Designing a minibinder against PotA

Our target is PotA from Bacillota, the ATP-binding protein of a spermidine/putrescine importer.

Here is its sequence, which may cover just one domain: MTYITEPKNAFVAKFIGESNIVNGIMLEDFVVEFAGGTFKCVDRGFNKMEEVDVVIRPEDLEIAPLEESLLKGTVTSVTFKGVHYEMMVKDGNIDWMVHSTIMKPIGTEIGMNVLPDNIHIMKKVIKK

And here is our starting binder, 63 residues long: DDFFSEELAEKLNEMADDVSEYISENEDYMSDDELDRLIVLKWALFILKMYVRRKVREMREAQ

A model of the two together, with the target as the first chain:
Amino acid sequence: MTYITEPKNAFVAKFIGESNIVNGIMLEDFVVEFAGGTFKCVDRGFNKMEEVDVVIRPEDLEIAPLEESLLKGTVTSVTFKGVHYEMMVKDGNIDWMVHSTIMKPIGTEIGMNVLPDNIHIMKKVIKK
Amino acid sequence: DDFFSEELAEKLNEMADDVSEYISENEDYMSDDELDRLIVLKWALFILKMYVRRKVREMREAQ
């Protein structure tokens, strides 16, 4: 059983709420499968096929053309947050949060890329 | 300053993993408050590791 809680600490809870957290599988060191794709990352020390939490900050999703992108989705909301836009981007069962100085209109299909250094792998807490 | 290094990021990651293992091995003996504090500690270490990795990458790209 995998365990994720919302901690009571306000800073940590806010950080979690502003992060994209999706299930992933470590195929081998430096290679993680999530969101229907296979991605390079910079983490190692997992068992083969170990289930993990993949953590991606919304500011690290780079808007890109669909044909040059490993991730995609349709913009479902745009909110101005003072220094950036916050867009929600839907791809099937996944809702991506993107923070960018560039906005795209609601209904636009966009591509998104993330550098391997910005794909963060967290071991799950295994509950008996 | 070269305080930010891949070695520091790796150490922080090891500490976060150690917290996860400790929780997995001992959760039956923990109060809810103890568990919450350890979850906060795990995330704090993980967040700091993320920050250090970003700084190391920025320094590498500046060279």

The site has a hydrophobic center, including target V12, F15, I16, V55 and M122, bordered by charged residues and a loop running onward from K123. The binder lays W43, F46, I47 and M50 of its second helix across that center, while its first helix follows the loop. Every structure and outcome here is computed; nothing is measured. Each mutant is made from, and compared with, the best design so far, which we call the incumbent.

1. We begin with F46I, and predicted binding is essentially unchanged. Binder F46 rests against target V55, H120, I121 and M122, whereas the smaller isoleucine reaches only M122. Binder W43 and M50 both pick up V55, which may compensate. The starting design remains the incumbent.

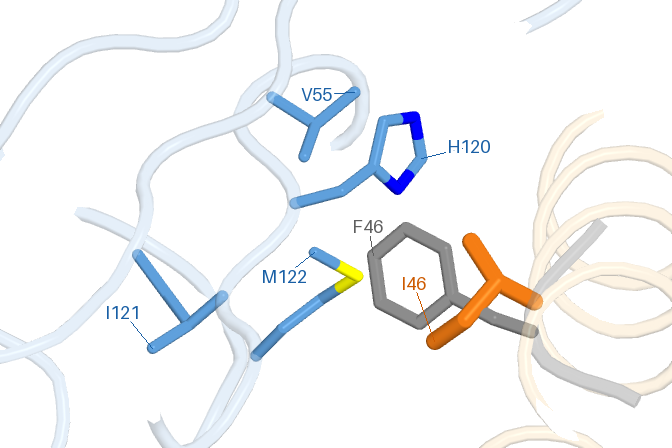
F46I beside target V55, H120, I121 and M122, with the old side chain gray, the new one orange and the target's residues blue. Throughout, dashed lines are the polar contacts of just the one model drawn; the discussion ignores those that don't recur across predictions.

2. E10Y/W43F/F46I/R53Y is predicted to impair binding. The tyrosines still touch the target but give up salt bridges to its R44 and D43. In the center, F43 loses target I21, and I46 again holds only M122. Since F46I is tolerated alone, the cost probably comes from the other mutations or from the combination. We keep none.

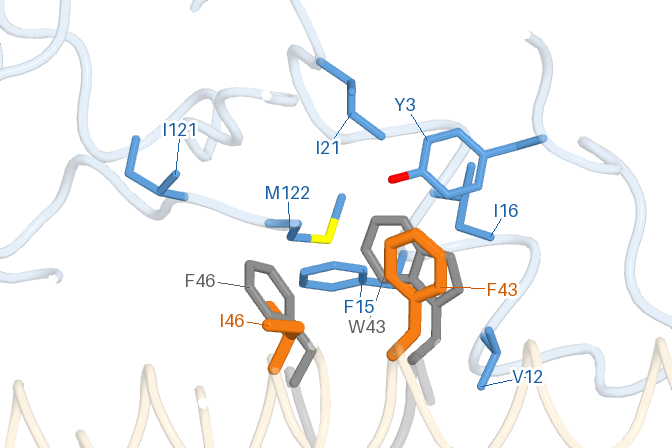
W43F and F46I among target V12, F15, I16, I21, I121 and M122.

3. With S20Y/V40L/K42W, predicted binding stays about level. Y20 reaches target I4, K123 and I126 and hydrogen-bonds to the K124 backbone, while L40 stays on target N9. W42 gains target I4 but drops a bond to the K123 backbone, and binder I23 and S24 lose loop contacts too. The added bulk seems to trade one grip for another, so the incumbent stands.

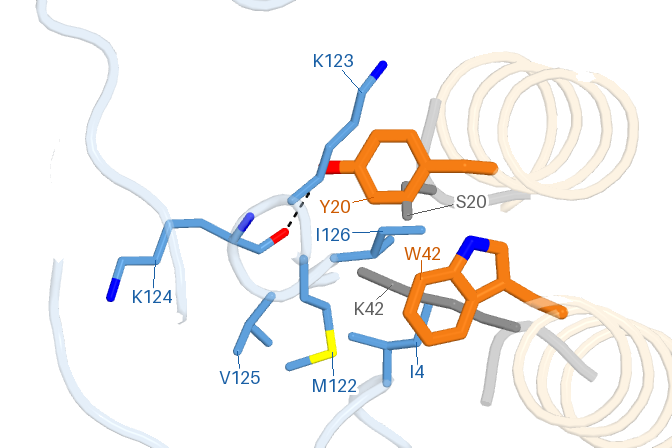
S20Y and K42W with target I4 and the stretch from M122 to I126.

4. D28Q is predicted to be harmless, with no real gain. Neither side chain at this first-helix position makes lasting contact with the target, which presumably explains the indifference. We leave it behind.

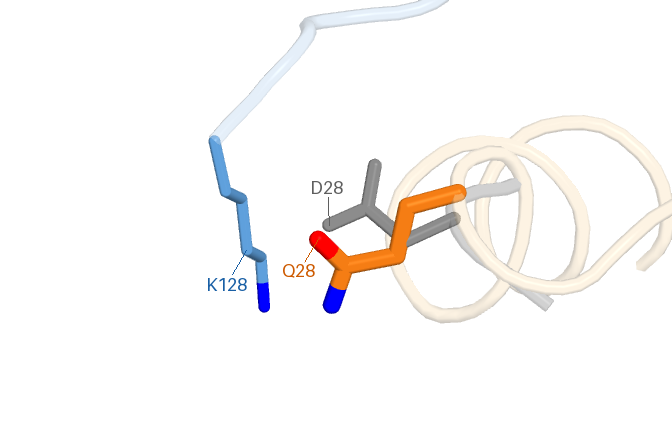
D28Q, shown with target K128.

5. D17K/F46V/I47Y/M50H is expected to be a far weaker binder. It sits differently on the target: K17 leaves target K123 to pair with D117, H50 turns toward target E59 and D60, and Y47 adds target F11. The small V46 loses target V55, I121 and M122. New polar contacts may be poor payment for that hydrophobic packing, but we cannot single out one mutation. The incumbent stays.

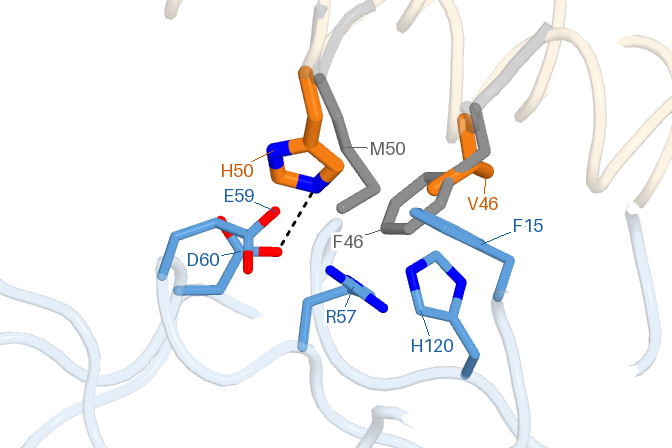
M50H and F46V, with the old binder laid onto the new pose, near target F15, R57, E59, D60 and H120.

6. For S20Q/D36P/W43F, predicted binding is sharply reduced. Q20 touches target V125, but proline removes the hydrogen bond from binder D36 to the target's K8 backbone, and it may distort the second helix. F43 keeps target I16 and M122 while losing V12, F15 and I21, suggesting a less well filled center. We discard this mutant.

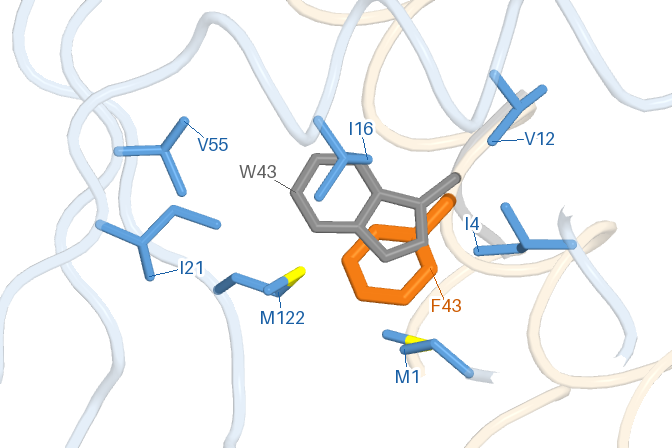
W43F with target I4, V12, I16, I21, V55 and M122.

7. D17N is predicted to improve binding. The asparagine keeps the contact with target K123, hydrogen-bonds to its backbone, and also leans on the target's own F46. Nearby, binder N13 bonds to target D43, and binder S20 to the K123 backbone. Aspartate and asparagine are nearly the same size, so a neutral amide may simply be easier to tuck beside an aromatic ring than a charge. This is our new incumbent.

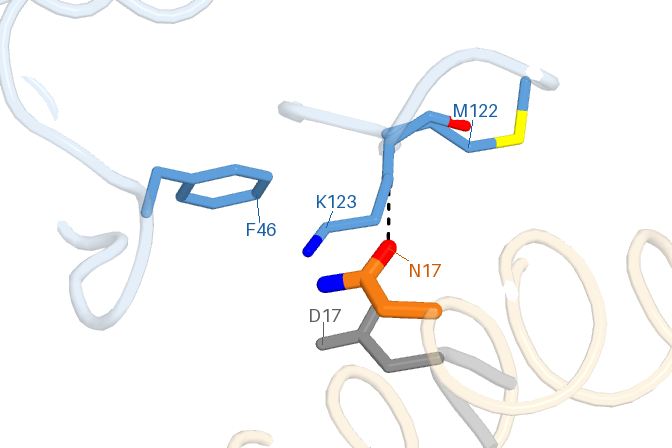
D17N next to target F46, M122 and K123.

8. Now S24N/E27Y/K42Q/W43Y, where predicted binding is improved. N24 bonds to the target backbone at K124 as well as I126, and Y27 settles against I126. Q42 retains the bond to the target's K123 backbone, and Y43 covers the tryptophan's patch except for target I21. Binder K49 gains a bond to the I121 backbone, although N17 and S20 lose theirs to K123. A better hold farther along the loop is a plausible reason, but no mutation is isolated. All four join the incumbent.

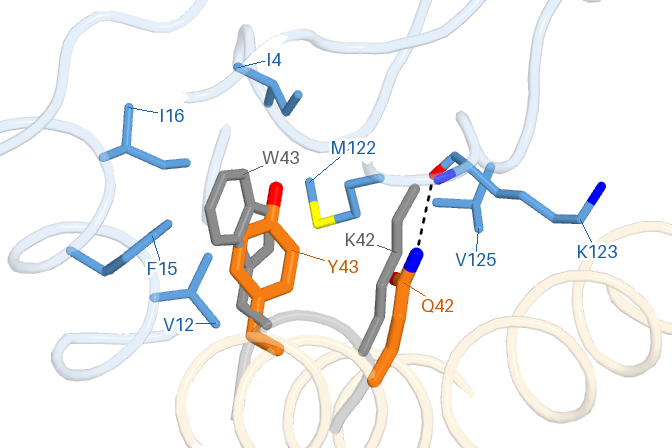
W43Y and K42Q among target V12, F15, I16, M122 and K123.

9. D36V/F46L/I47L/R53Q is predicted to be very harmful. The mutant cannot be placed reliably on the target, so we have no new contacts to read. In the incumbent, D36 bonds to target Y3, F46 and I47 cover the hydrophobic center, and R53 pairs with target D43. Disturbing all these along one helix may be too much at once, and we keep the incumbent.

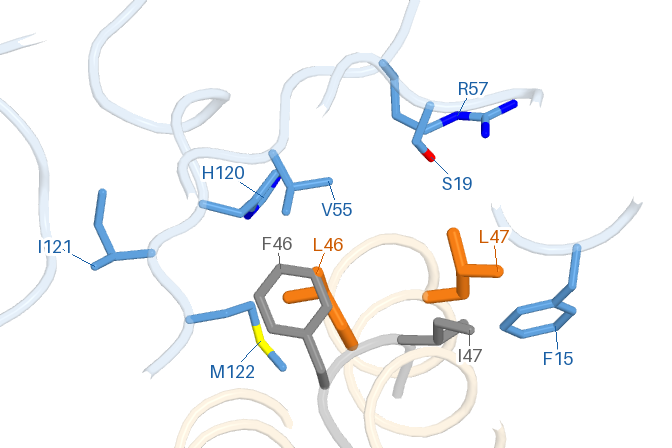
F46L and I47L, shown with target F15, V55, H120, I121 and M122.

10. N13Q/D36E/Y43W is expected to be a weaker binder. Q13 shifts its backbone hydrogen bond from target R44 to I121, and E36 loses target Y3 and only brushes N9. Tryptophan regains target I21, but binder F46 and I47 lose target F15 and F11, respectively. Perhaps the larger side chains nudge their neighbors out of place. Nothing is carried forward.

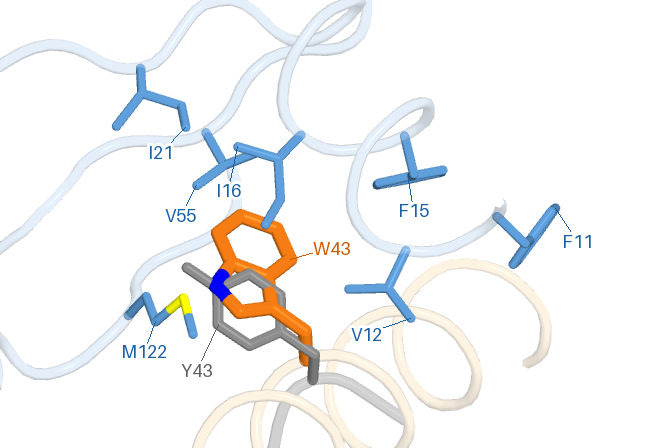
Y43W surrounded by target F11, V12, F15, I16, I21, V55 and M122.

11. N17D/I39T/I47S is predicted to impair binding severely. Aspartate at 17 loses target F46, undoing a mutation that was favorable alone. T39 lets go of target Y3, and S47 keeps target F15 but loses F11. Small polar groups probably cover those aromatic rings less well than isoleucine does. The incumbent holds.

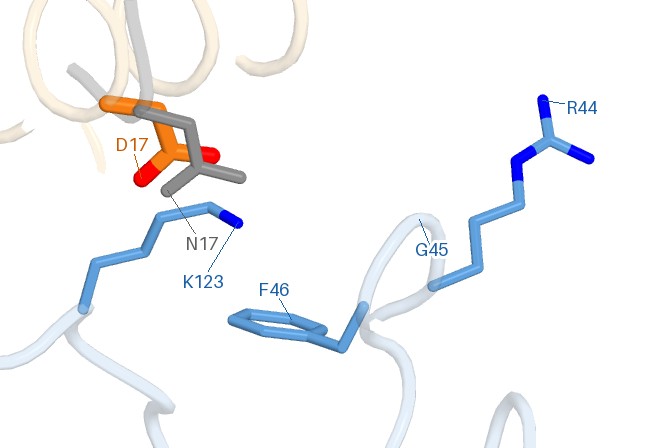
N17D near target R44, G45, F46 and K123.

12. L35W leaves predicted binding about where it was. Leucine lies against target I126; tryptophan bonds to that residue's backbone and stretches along K127 and K128. Binder Y27 and M30 also gain hydrogen bonds to this tail. The contacts do not explain why these additions bring no benefit, and L35 stays.

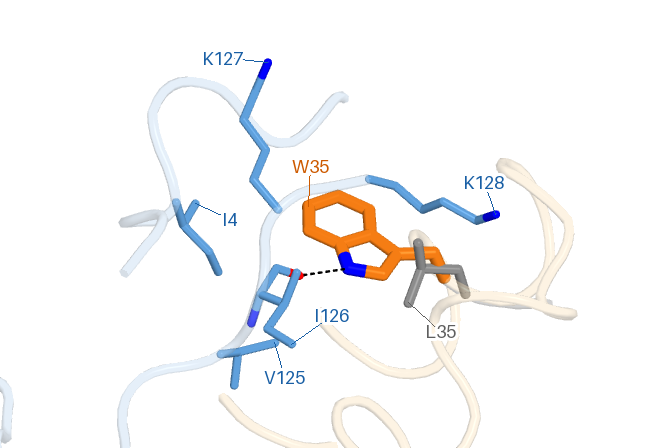
L35W with target I4 and the stretch from V125 to K128.

13. With Y27P/I39A/Y43W/I47S, predicted binding is greatly reduced. P27 abandons target I126 and may disrupt the first helix, A39 loses target Y3, and S47 again loses target F11. W43 adds target I4 and I21, apparently too little to offset the thinner packing elsewhere and the backbone bonds lost by binder N13, Q42 and K49. We set this mutant aside.

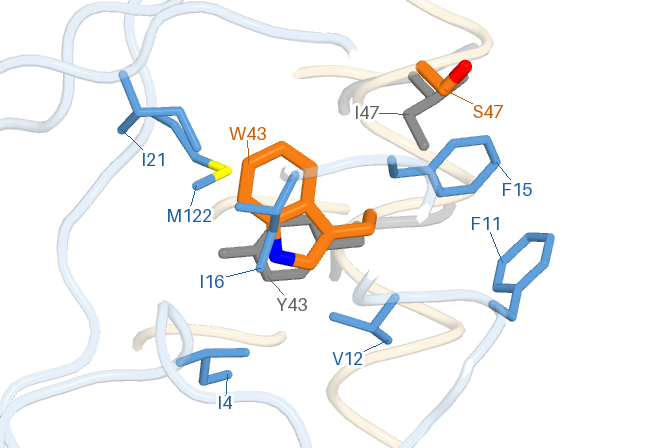
Y43W and I47S among target I4, F11, V12, F15, I16, I21 and M122.

14. K11R/S20A/V40T is expected to be a stronger binder. R11, like the lysine before it, has no persistent target contact, and A20 sits against target K123 as serine did. T40 keeps target N9 and adds V12, while binder D36 recovers target K8 and Q42 reaches target M122. Alanine may steady the first helix, and threonine may suit the partly polar edge of the patch, but their contributions cannot be separated. This becomes the incumbent.

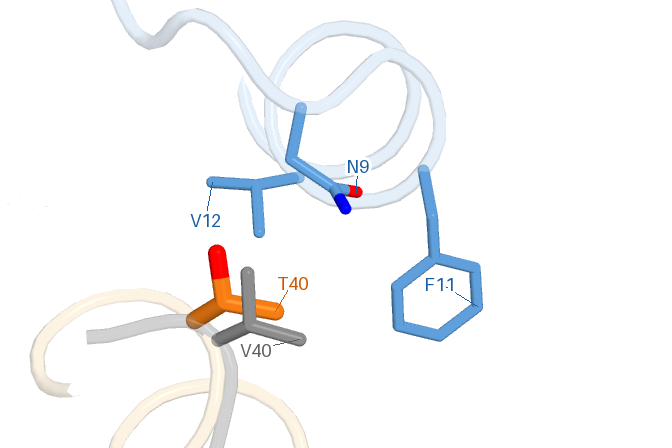
V40T beside target N9, F11 and V12.

15. N17L/K49D/R57K is predicted to be strongly harmful. L17 touches the same target residues as asparagine, F46 and K123. D49, however, loses both the salt bridge to target D43 and the bond to the I121 backbone, and K57 loses the bond to target N118. Putting an acid near D43 is a likely culprit, though it is not tested alone. We keep the incumbent.

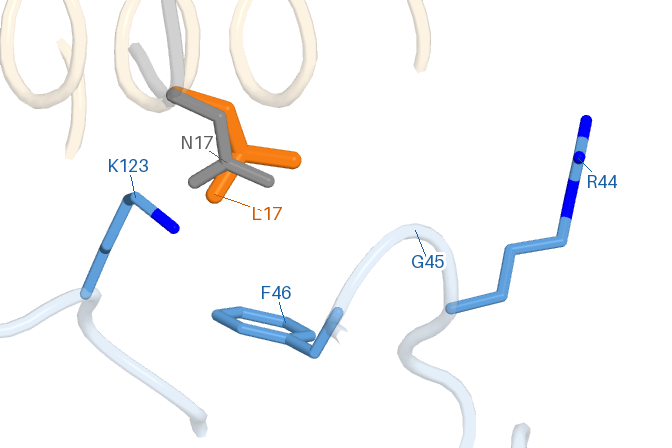
N17L near target R44, G45, F46 and K123.

16. For E21D, predicted binding is effectively unchanged. The shorter acid no longer lies along target K123 but preserves the salt bridge to it, suggesting that length matters little here. The incumbent keeps E21.

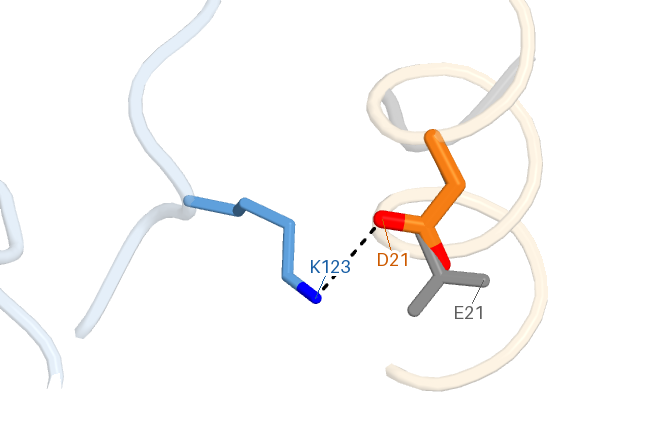
E21D with target K123.

Our best design is therefore mutant 14, which carries K11R/D17N/S20A/S24N/E27Y/V40T/K42Q/W43Y. Its interface is modelled with confidence, and it is predicted to bind far better than the start.

Its sequence is: DDFFSEELAERLNEMANDVAEYINENYDYMSDDELDRLITLQYALFILKMYVRRKVREMREAQ

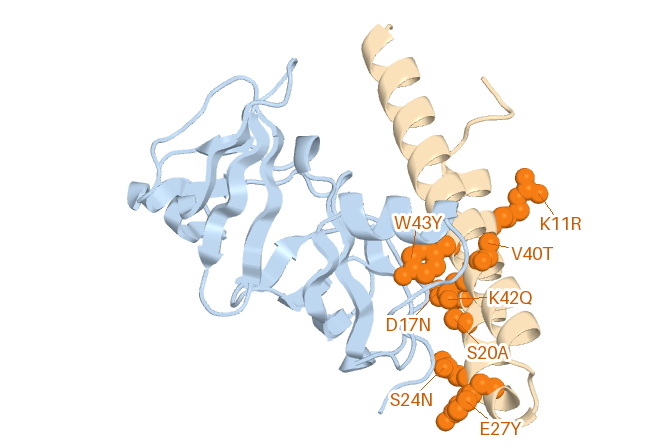
The whole final complex, with the target pale blue, the binder pale orange and the side chains that differ from the start as orange spheres.

So what does this target want? At the center, the predictions favor substantial hydrophobic side chains on the binder's second helix: Y43, F46, I47 and M50, covering target F11, V12, F15, I16, V55 and M122. Isoleucine is tolerated at 46. Around them, the favored design matches charges, with binder K49 and R53 facing target D43, R54 facing D60, and the acids E21 and D33 facing K123 and K8.

Along the target's loop, the predictions favor neutral amides. Asparagine at binder 17 has the clearest support, since it is tested alone. Binder N24 and Q42, which bond to the loop's backbone, and Y27, which rests on target I126, are supported only as part of a group, as are A20 and T40.

The predictions disfavor combinations that put proline in a helix, shrink binder I39 and I47, place phenylalanine at 43, or remove the positive charges facing target D43. And extra bulk along the loop, as with W35, can add contacts without improving predicted binding.